Mutations in a minibinder designed against yeast CHA1

The target was the catabolic L-serine/threonine dehydratase (CHA1) of Saccharomyces cerevisiae.

Target sequence: SIVYNKTPLLRQFFPGKASAQFFLKYECLQPSGSFKSRGIGNLIMKSAIRIQKDGKRSPQVFASSGGNAGFAAATACQRLSLPCTVVVPTATKKRMVDKIRNTGAQVIVSGAYWKEADTFLKTNVMNKIDSQVIEPIYVHPFDNPDIWEGHSSMIDEIVQDLKSQHISVNKVKGIVCSVGGGGLYNGIIQGLERYGLADRIPIVGVETNGCHVFNTSLKIGQPVQFKKITSIATSLGTAVISNQTFEYARKYNTRSVVIEDKDVIETCLKYTHQFNMVIEPACGAALHLGYNTKILENALGSKLAADDIVIIIACGGSSNTIKDLEEALDSMRKKDTPVIEVADNFIFPEKNIVNLKSA

Starting minibinder, 87 residues: MDPEVQKRIDEFRKRVEEVWKKAQELFDKGNTEEAMEILLDLYLEIMKFYEETGDSRFLDIALEVMERILKLEEEAREKAYEELLKR

The two are predicted to dock like this:
Amino acid sequence: SIVYNKTPLLRQFFPGKASAQFFLKYECLQPSGSFKSRGIGNLIMKSAIRIQKDGKRSPQVFASSGGNAGFAAATACQRLSLPCTVVVPTATKKRMVDKIRNTGAQVIVSGAYWKEADTFLKTNVMNKIDSQVIEPIYVHPFDNPDIWEGHSSMIDEIVQDLKSQHISVNKVKGIVCSVGGGGLYNGIIQGLERYGLADRIPIVGVETNGCHVFNTSLKIGQPVQFKKITSIATSLGTAVISNQTFEYARKYNTRSVVIEDKDVIETCLKYTHQFNMVIEPACGAALHLGYNTKILENALGSKLAADDIVIIIACGGSSNTIKDLEEALDSMRKKDTPVIEVADNFIFPEKNIVNLKSA
Amino acid sequence: MDPEVQKRIDEFRKRVEEVWKKAQELFDKGNTEEAMEILLDLYLEIMKFYEETGDSRFLDIALEVMERILKLEEEAREKAYEELLKR
């Protein structure tokens, strides 16, 4: 596609005793450096096509993320020659602001955190456009069907690459992906559904402690909202998941794993050292299961044979430097005990309070 | 080899070529959505047999259909992008 790349699916050899064959899907090679190019690019293209077919108004794109979603929107608009405005929170690193500006997008710094930036975008930016001439395309970071559809294209590529490598899809025993708001997960499910594989290939959804909304929602049996986010994995740091993500996890046998920030940062640094690729904590959370197959086997509920295949989505992202990760790790090593958030860290949506039965 | 399974594989291979030709005609006429829909419908039908039988030859045929879907999806996006730029 013009807005995203086909990315390689390559065998990854992790150090130690092999218990399965790991393949990485290299979404870090996307135009914006992450899988976000697929879904956000698809949303923008499909929205522009709908506006074009109407013939009355010009599209302009609006996003409110200072991270991978905002950068993906700006990158897609650069490629499509569409006007793009991104409102980012004040805490957004200068490096990310500069990257977004370098695409040609207008960047406005406003709001202490995402919700305030999003409110400013809607009330102070989008509200001021001439709606008789301009039709806005609002880019949500994860919760839109066109975003999920775009992300699902990675499954088409995975299936094609397995075929070209003469690998039976029956050997795939799991797909590992990080879960923030659930957009990537929803896309993977939709791709697997297209191939009739969603009931056959379990997804292992990985989060970090402190932003583990998906895990908590599954354990409790209803969607939850966290009052605050305390993990270093800012790309996973949403207080809620998509309703669709919960519905898919209930429909399919999805597994959930929560990793500590310290372990994720160590994995990021170890991977960079061993394979010369800088990854952010969200990506490192998924890769951690490649380094620690016991955790993976426990999540899957079975031992993996030497010829079993596990696919890890290397989701990408560019929110951290090596120095940032080293400093965070040093800070954590000086404290021997991590802070564990408990039951008062979240609230239940009123209309979805139910008790699920354990097996 | 199960003769009934082989018969179904032969039938699907023939249908793939027939549906592909129809899809290309629809695509050339600008009916991109219908072209994608008939290819996707065929793909899903073949995958149902793969699910029921476990025979990887159905998956192989389905993957051939999906490759054609992906090709048309790319061409459709490129045409839409080109038309967007004409404005």

All structures and binding changes reported here were predicted by computation, not observed experimentally.

(1) The model suggested that L59W and M66F, both in binder helix 3, left affinity as poor as before. Neither the starting design nor the mutant could be placed reliably on the target, so there were no contacts to compare. The starting design remained the incumbent, the best design so far.

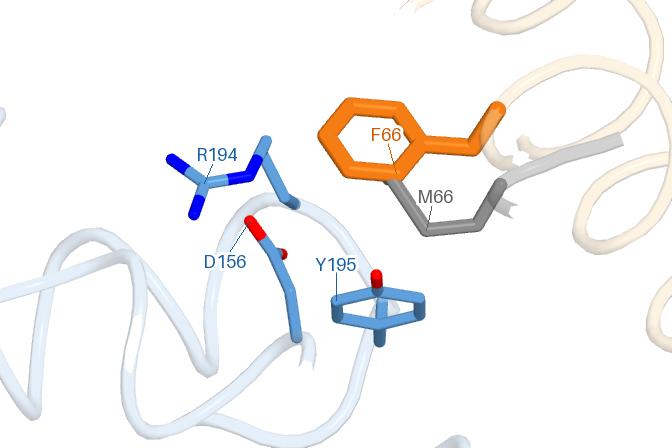
Binder mutation M66F, with the old side chain in gray, the new one in orange, and target residues Asp156, Arg194 and Tyr195 in blue. Only one of the repeated predictions is pictured each time, with dashes for its possible hydrogen bonds; a bond that most other predictions lack is treated as absent in the text.

(2) L40F in helix 2, with D60E and L84W in helix 3, produced far tighter predicted binding than the incumbent. The binder now had a defined position. Its Phe40 lay against target Ile2, its Glu60 against target Gln52, and its Trp84 among target Val159, Val169, Tyr195 and Leu197. A large indole ring suits such a hydrophobic cluster, although the gain could not be assigned to any one mutation. All three were carried forward.

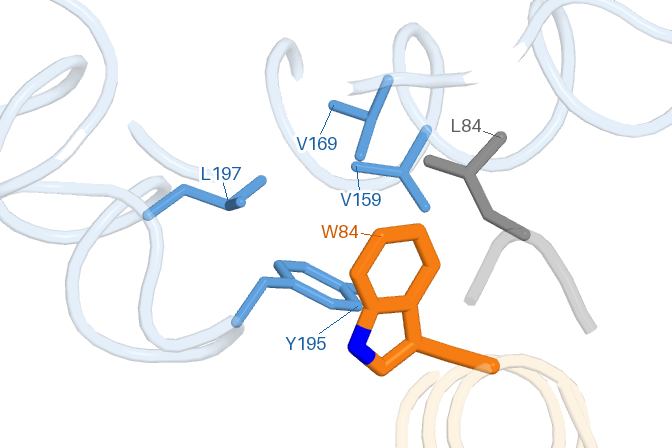
L84W with target Val159, Val169, Tyr195 and Leu197, the old binder superimposed on the new pose.

(3) The predicted effect of L63F, in helix 3, was essentially null. Binder Leu63 had contacted target Ala48 and Gln52, and the phenyl ring extended this to Pro59 and Leu82. Elsewhere, some packing shifted and the salt bridge from binder Arg77 to target Asp156 was lost, which may have offset the added contact. The incumbent was retained.

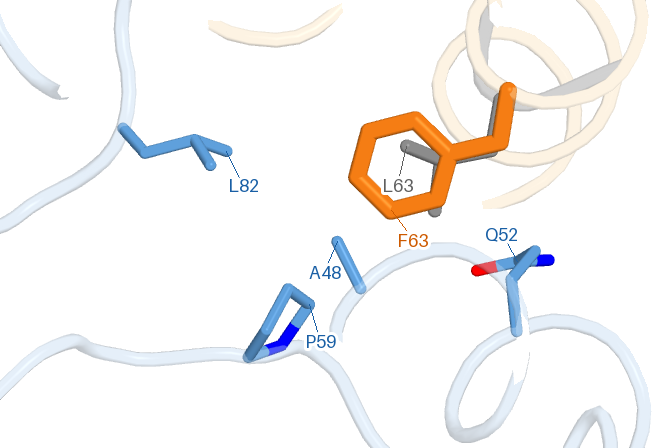
L63F with target Ala48, Gln52, Pro59 and Leu82.

(4) According to the model, Y43L in helix 2 left affinity far lower than before. Binder Tyr43 had rested against target Leu80 and hydrogen-bonded to its backbone, whereas the mutant had no dependable binding mode. Leucine lacks both the ring and the hydroxyl, so either loss could have removed an anchor. The mutation was discarded.

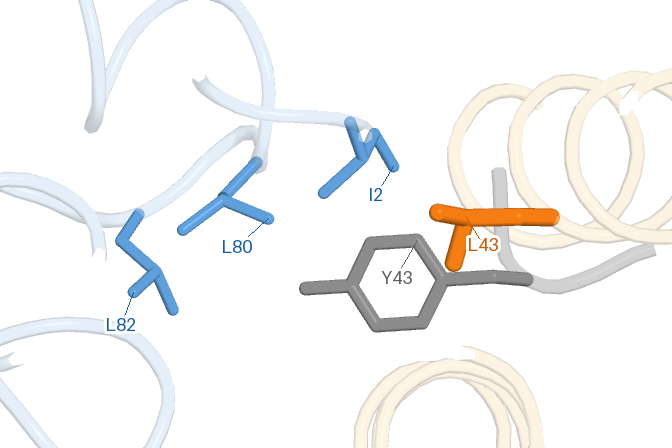
Y43L with target Ile2, Leu80 and Leu82.

(5) L63F and M66L in helix 3 gave computed binding about equivalent to the incumbent's. Binder Phe63 again reached target Pro59 and Leu82. Binder Met66 had spanned target Met45, Ile49 and Leu80, but the shorter, branched leucine no longer met Leu80, and binder Arg87 also parted from target Lys163. Gains and losses may have balanced, and neither mutation was kept.

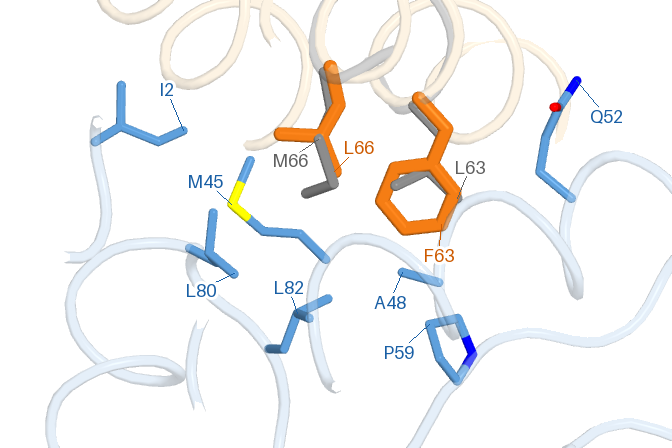
L63F and M66L with target Ile2, Met45, Ala48, Gln52, Pro59, Leu80 and Leu82.

(6) For S56L with L63F, both in helix 3, the modelled effect on binding was negligible. Binder Ser56 had made no persistent contact, while leucine there lay against target Lys56, and binder Phe63 made the same contacts as in earlier mutants. Salt bridges from binder Glu67 to target Lys53 and from binder Arg77 to target Asp156 disappeared, possibly cancelling the extra packing. The incumbent was unchanged.

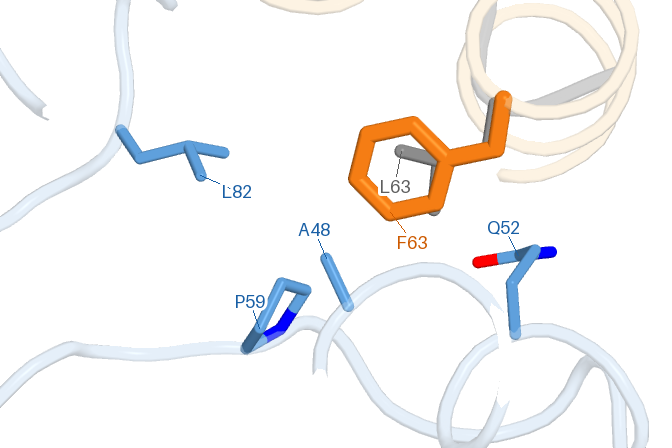
L63F with target Ala48, Gln52, Pro59 and Leu82.

(7) The model indicated that S56R with L63F left affinity slightly higher than before. Unlike serine, binder Arg56 engaged a target loop, hydrogen-bonding to Ser58 and to the backbone of Gly55, Lys56 and Arg57 while lying along the last two. A long side chain rich in hydrogen-bond donors can reach backbone carbonyls even in a positively charged loop. Binder Phe63 again added target Pro59 and Leu82, but it had been neutral alone and with S56L, which pointed to arginine as the source of the gain in this pairing. Both mutations entered the incumbent.

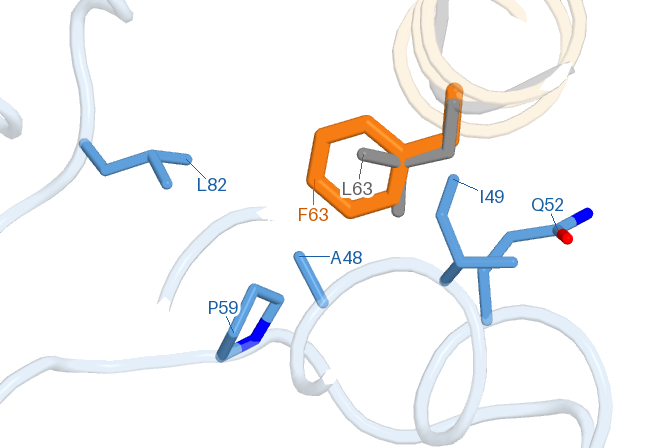
L63F with target Ala48, Ile49, Gln52, Pro59 and Leu82.

(8) Compared with the incumbent, L70F in helix 3 produced looser predicted binding. Binder Leu70 had sat against Met45, Lys46 and Ile49 on a target helix, and phenylalanine lost Ile49. Binder Arg77 moved from target Asp156 and Arg194 to a hydrogen bond with Tyr4, while binder Glu73 gained one to the backbone of target Ile2. The rigid ring probably fitted this surface less well and shifted neighboring contacts. Leucine was retained.

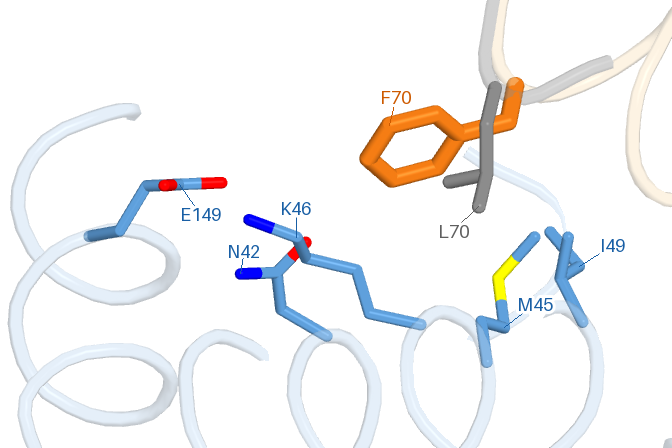
L70F with target Asn42, Met45, Lys46, Ile49 and Glu149.

(9) The computed effect of Y43F, R56N and M66F together was strongly unfavorable, and the binder no longer docked reliably. Y43F removed the hydroxyl available to bond with the backbone of target Leu80. R56N shortened the side chain that had reached the target's Gly55–Ser58 loop, and M66F put a ring where a flexible chain had met target Met45, Ile49 and Leu80. The resemblance to mutant 4 was consistent with a need for the tyrosine hydroxyl, but this combination did not isolate it. None was kept.

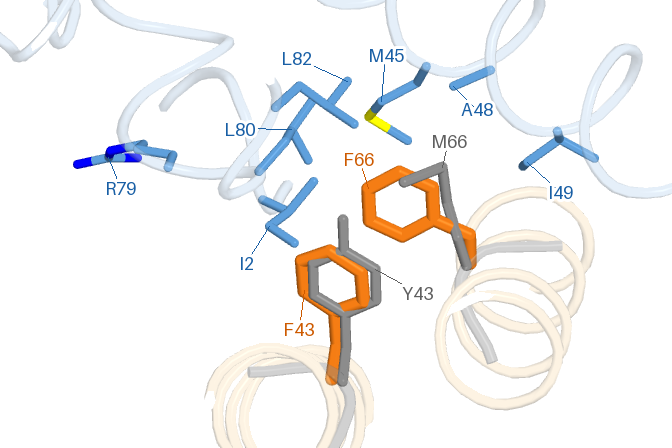
M66F and Y43F with target Ile2, Met45, Ala48, Ile49, Arg79, Leu80 and Leu82.

(10) The model suggested that M36L in helix 2, with R56L and L85E in helix 3, left affinity lower than before. Binder Leu56 still touched target Lys56 but could form none of arginine's hydrogen bonds to the loop. The salt bridges of binder Glu67 and Arg77 were also lost. Binder positions 36 and 85 had no lasting target contact before or after, so R56L was the most visible candidate, though indirect effects of the other two could not be excluded. The incumbent stood.

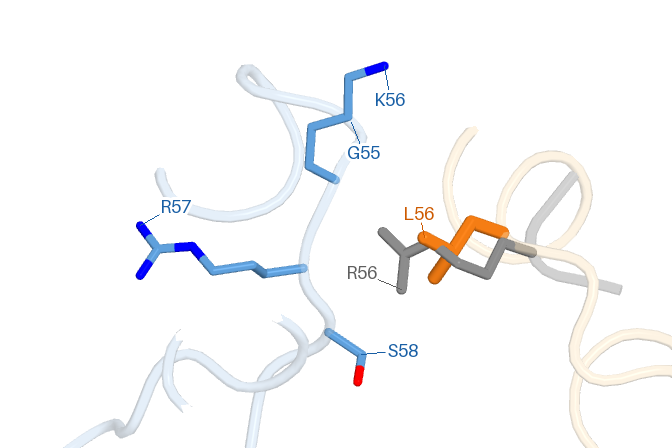
R56L with target Gly55, Lys56, Arg57 and Ser58.

(11) E60R and Y81L in helix 3 gave slightly tighter modelled binding than the incumbent. Binder Glu60 had only grazed target Gln52, and arginine made similarly marginal contact with Gln52 and Gly55. Binder Leu81 preserved tyrosine's contact with target Tyr195 and added Arg194. The smaller side chain may have settled better against the nonpolar parts of these residues, but the two contributions were not separated. Both mutations were carried forward.

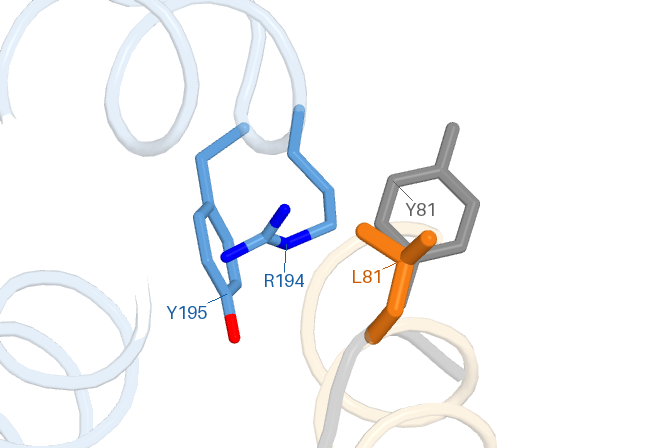
Y81L with target Arg194 and Tyr195.

(12) L70M had essentially no predicted effect on binding. Methionine kept leucine's contacts with target Met45 and Ile49 and reached Lys46, which binder Leu70 no longer touched in this incumbent. Among several shifts elsewhere, binder Arg77 lost its hold on target Asp156. A flexible chain appeared to be tolerated where the ring of mutant 8 was not, but it offered no advantage, and leucine stayed.

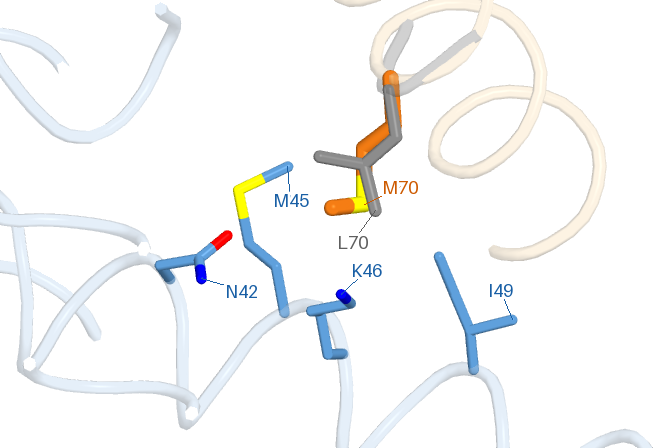
L70M with target Asn42, Met45, Lys46 and Ile49.

(13) In the model, R56L with M66L left affinity about where it was. Binder position 56 lost its hydrogen bonds to the target loop and kept only Lys56, while binder position 66 again lost target Leu80. The contacts did not readily explain why these losses cost so little, although binder Arg87 gained contact with target Lys163. The result implied that arginine's advantage at position 56 was small or context-dependent, and that R56L alone might not account for mutant 10. Neither mutation was adopted.

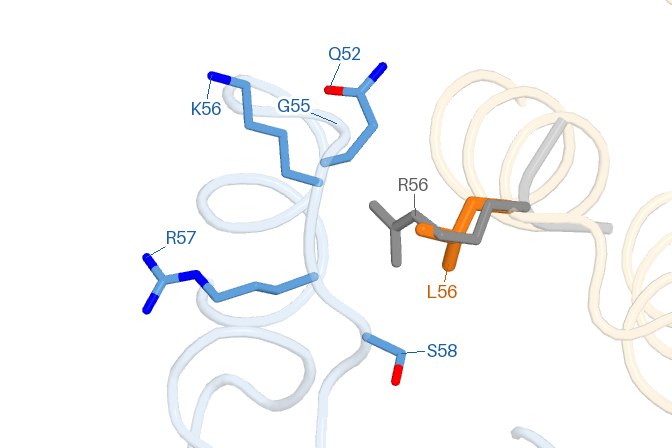
R56L with target Gln52, Gly55, Lys56, Arg57 and Ser58.

(14) The predicted effect of Y50W in helix 2 with A80V in helix 3 was slightly favorable. At binder position 50, a hydrogen bond to target Ser58 gave way to packing against that residue. Binder Ala80 had scarcely reached target Tyr195, whereas the bulkier valine contacted both Tyr195 and Gln160. Better filling of the interface may have outweighed the loss of polar contacts, including the salt bridge from binder Arg77 to target Asp156, though neither mutation was tested alone. Both were kept.

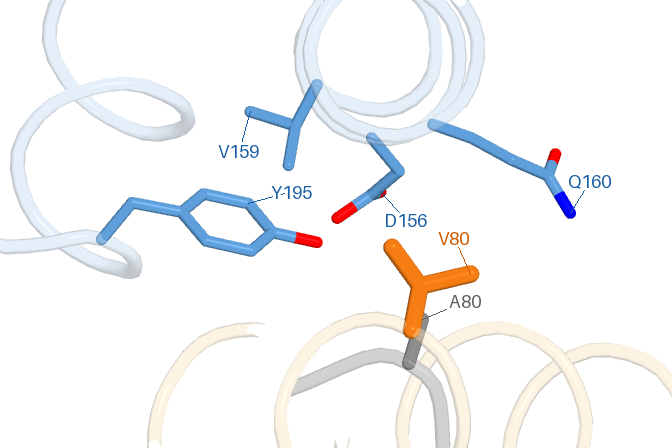
A80V with target Asp156, Val159, Gln160 and Tyr195.

Mutant 14 was the best design overall, with a confidently modelled interface and far better predicted binding than the start. Its net mutations were L40F, Y50W, S56R, D60R, L63F, A80V, Y81L and L84W.

Final sequence: MDPEVQKRIDEFRKRVEEVWKKAQELFDKGNTEEAMEILFDLYLEIMKFWEETGDRRFLRIAFEVMERILKLEEEAREKVLEEWLKR

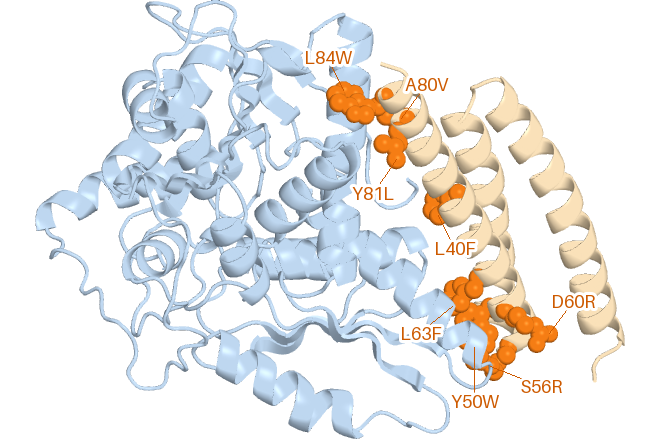
The final complex, with the target in pale blue, the binder in pale orange, and side chains that differ from the start as orange spheres.

The predictions favored a binder that covered several hydrophobic patches using helices 2 and 3. Binder Trp84 occupied the cluster of target Val159, Val169, Tyr195 and Leu197, supported by aliphatic side chains at binder positions 80 and 81, while binder Phe40 covered target Ile2 and Arg79. Both aromatics arrived, along with D60E, in the largest predicted gain. The clearest single preference was for tyrosine at binder position 43, which combined packing with a backbone hydrogen bond at target Leu80. Against target Met45 and Ile49, binder positions 66 and 70 each accepted leucine or methionine.

Around the target's Gly55–Pro59 segment, the model mildly preferred binder Arg56 paired with Phe63 and accommodated tryptophan at binder position 50. Binder Glu67 and Glu83 complemented target Lys53 and Lys163, though neither was mutated to test its value. The predictions argued against replacing binder Tyr43 or placing phenylalanine at position 70, and gave no support to phenylalanine at position 66, which was tried only in combinations. Extra contacts at one position did not by themselves ensure better predicted binding.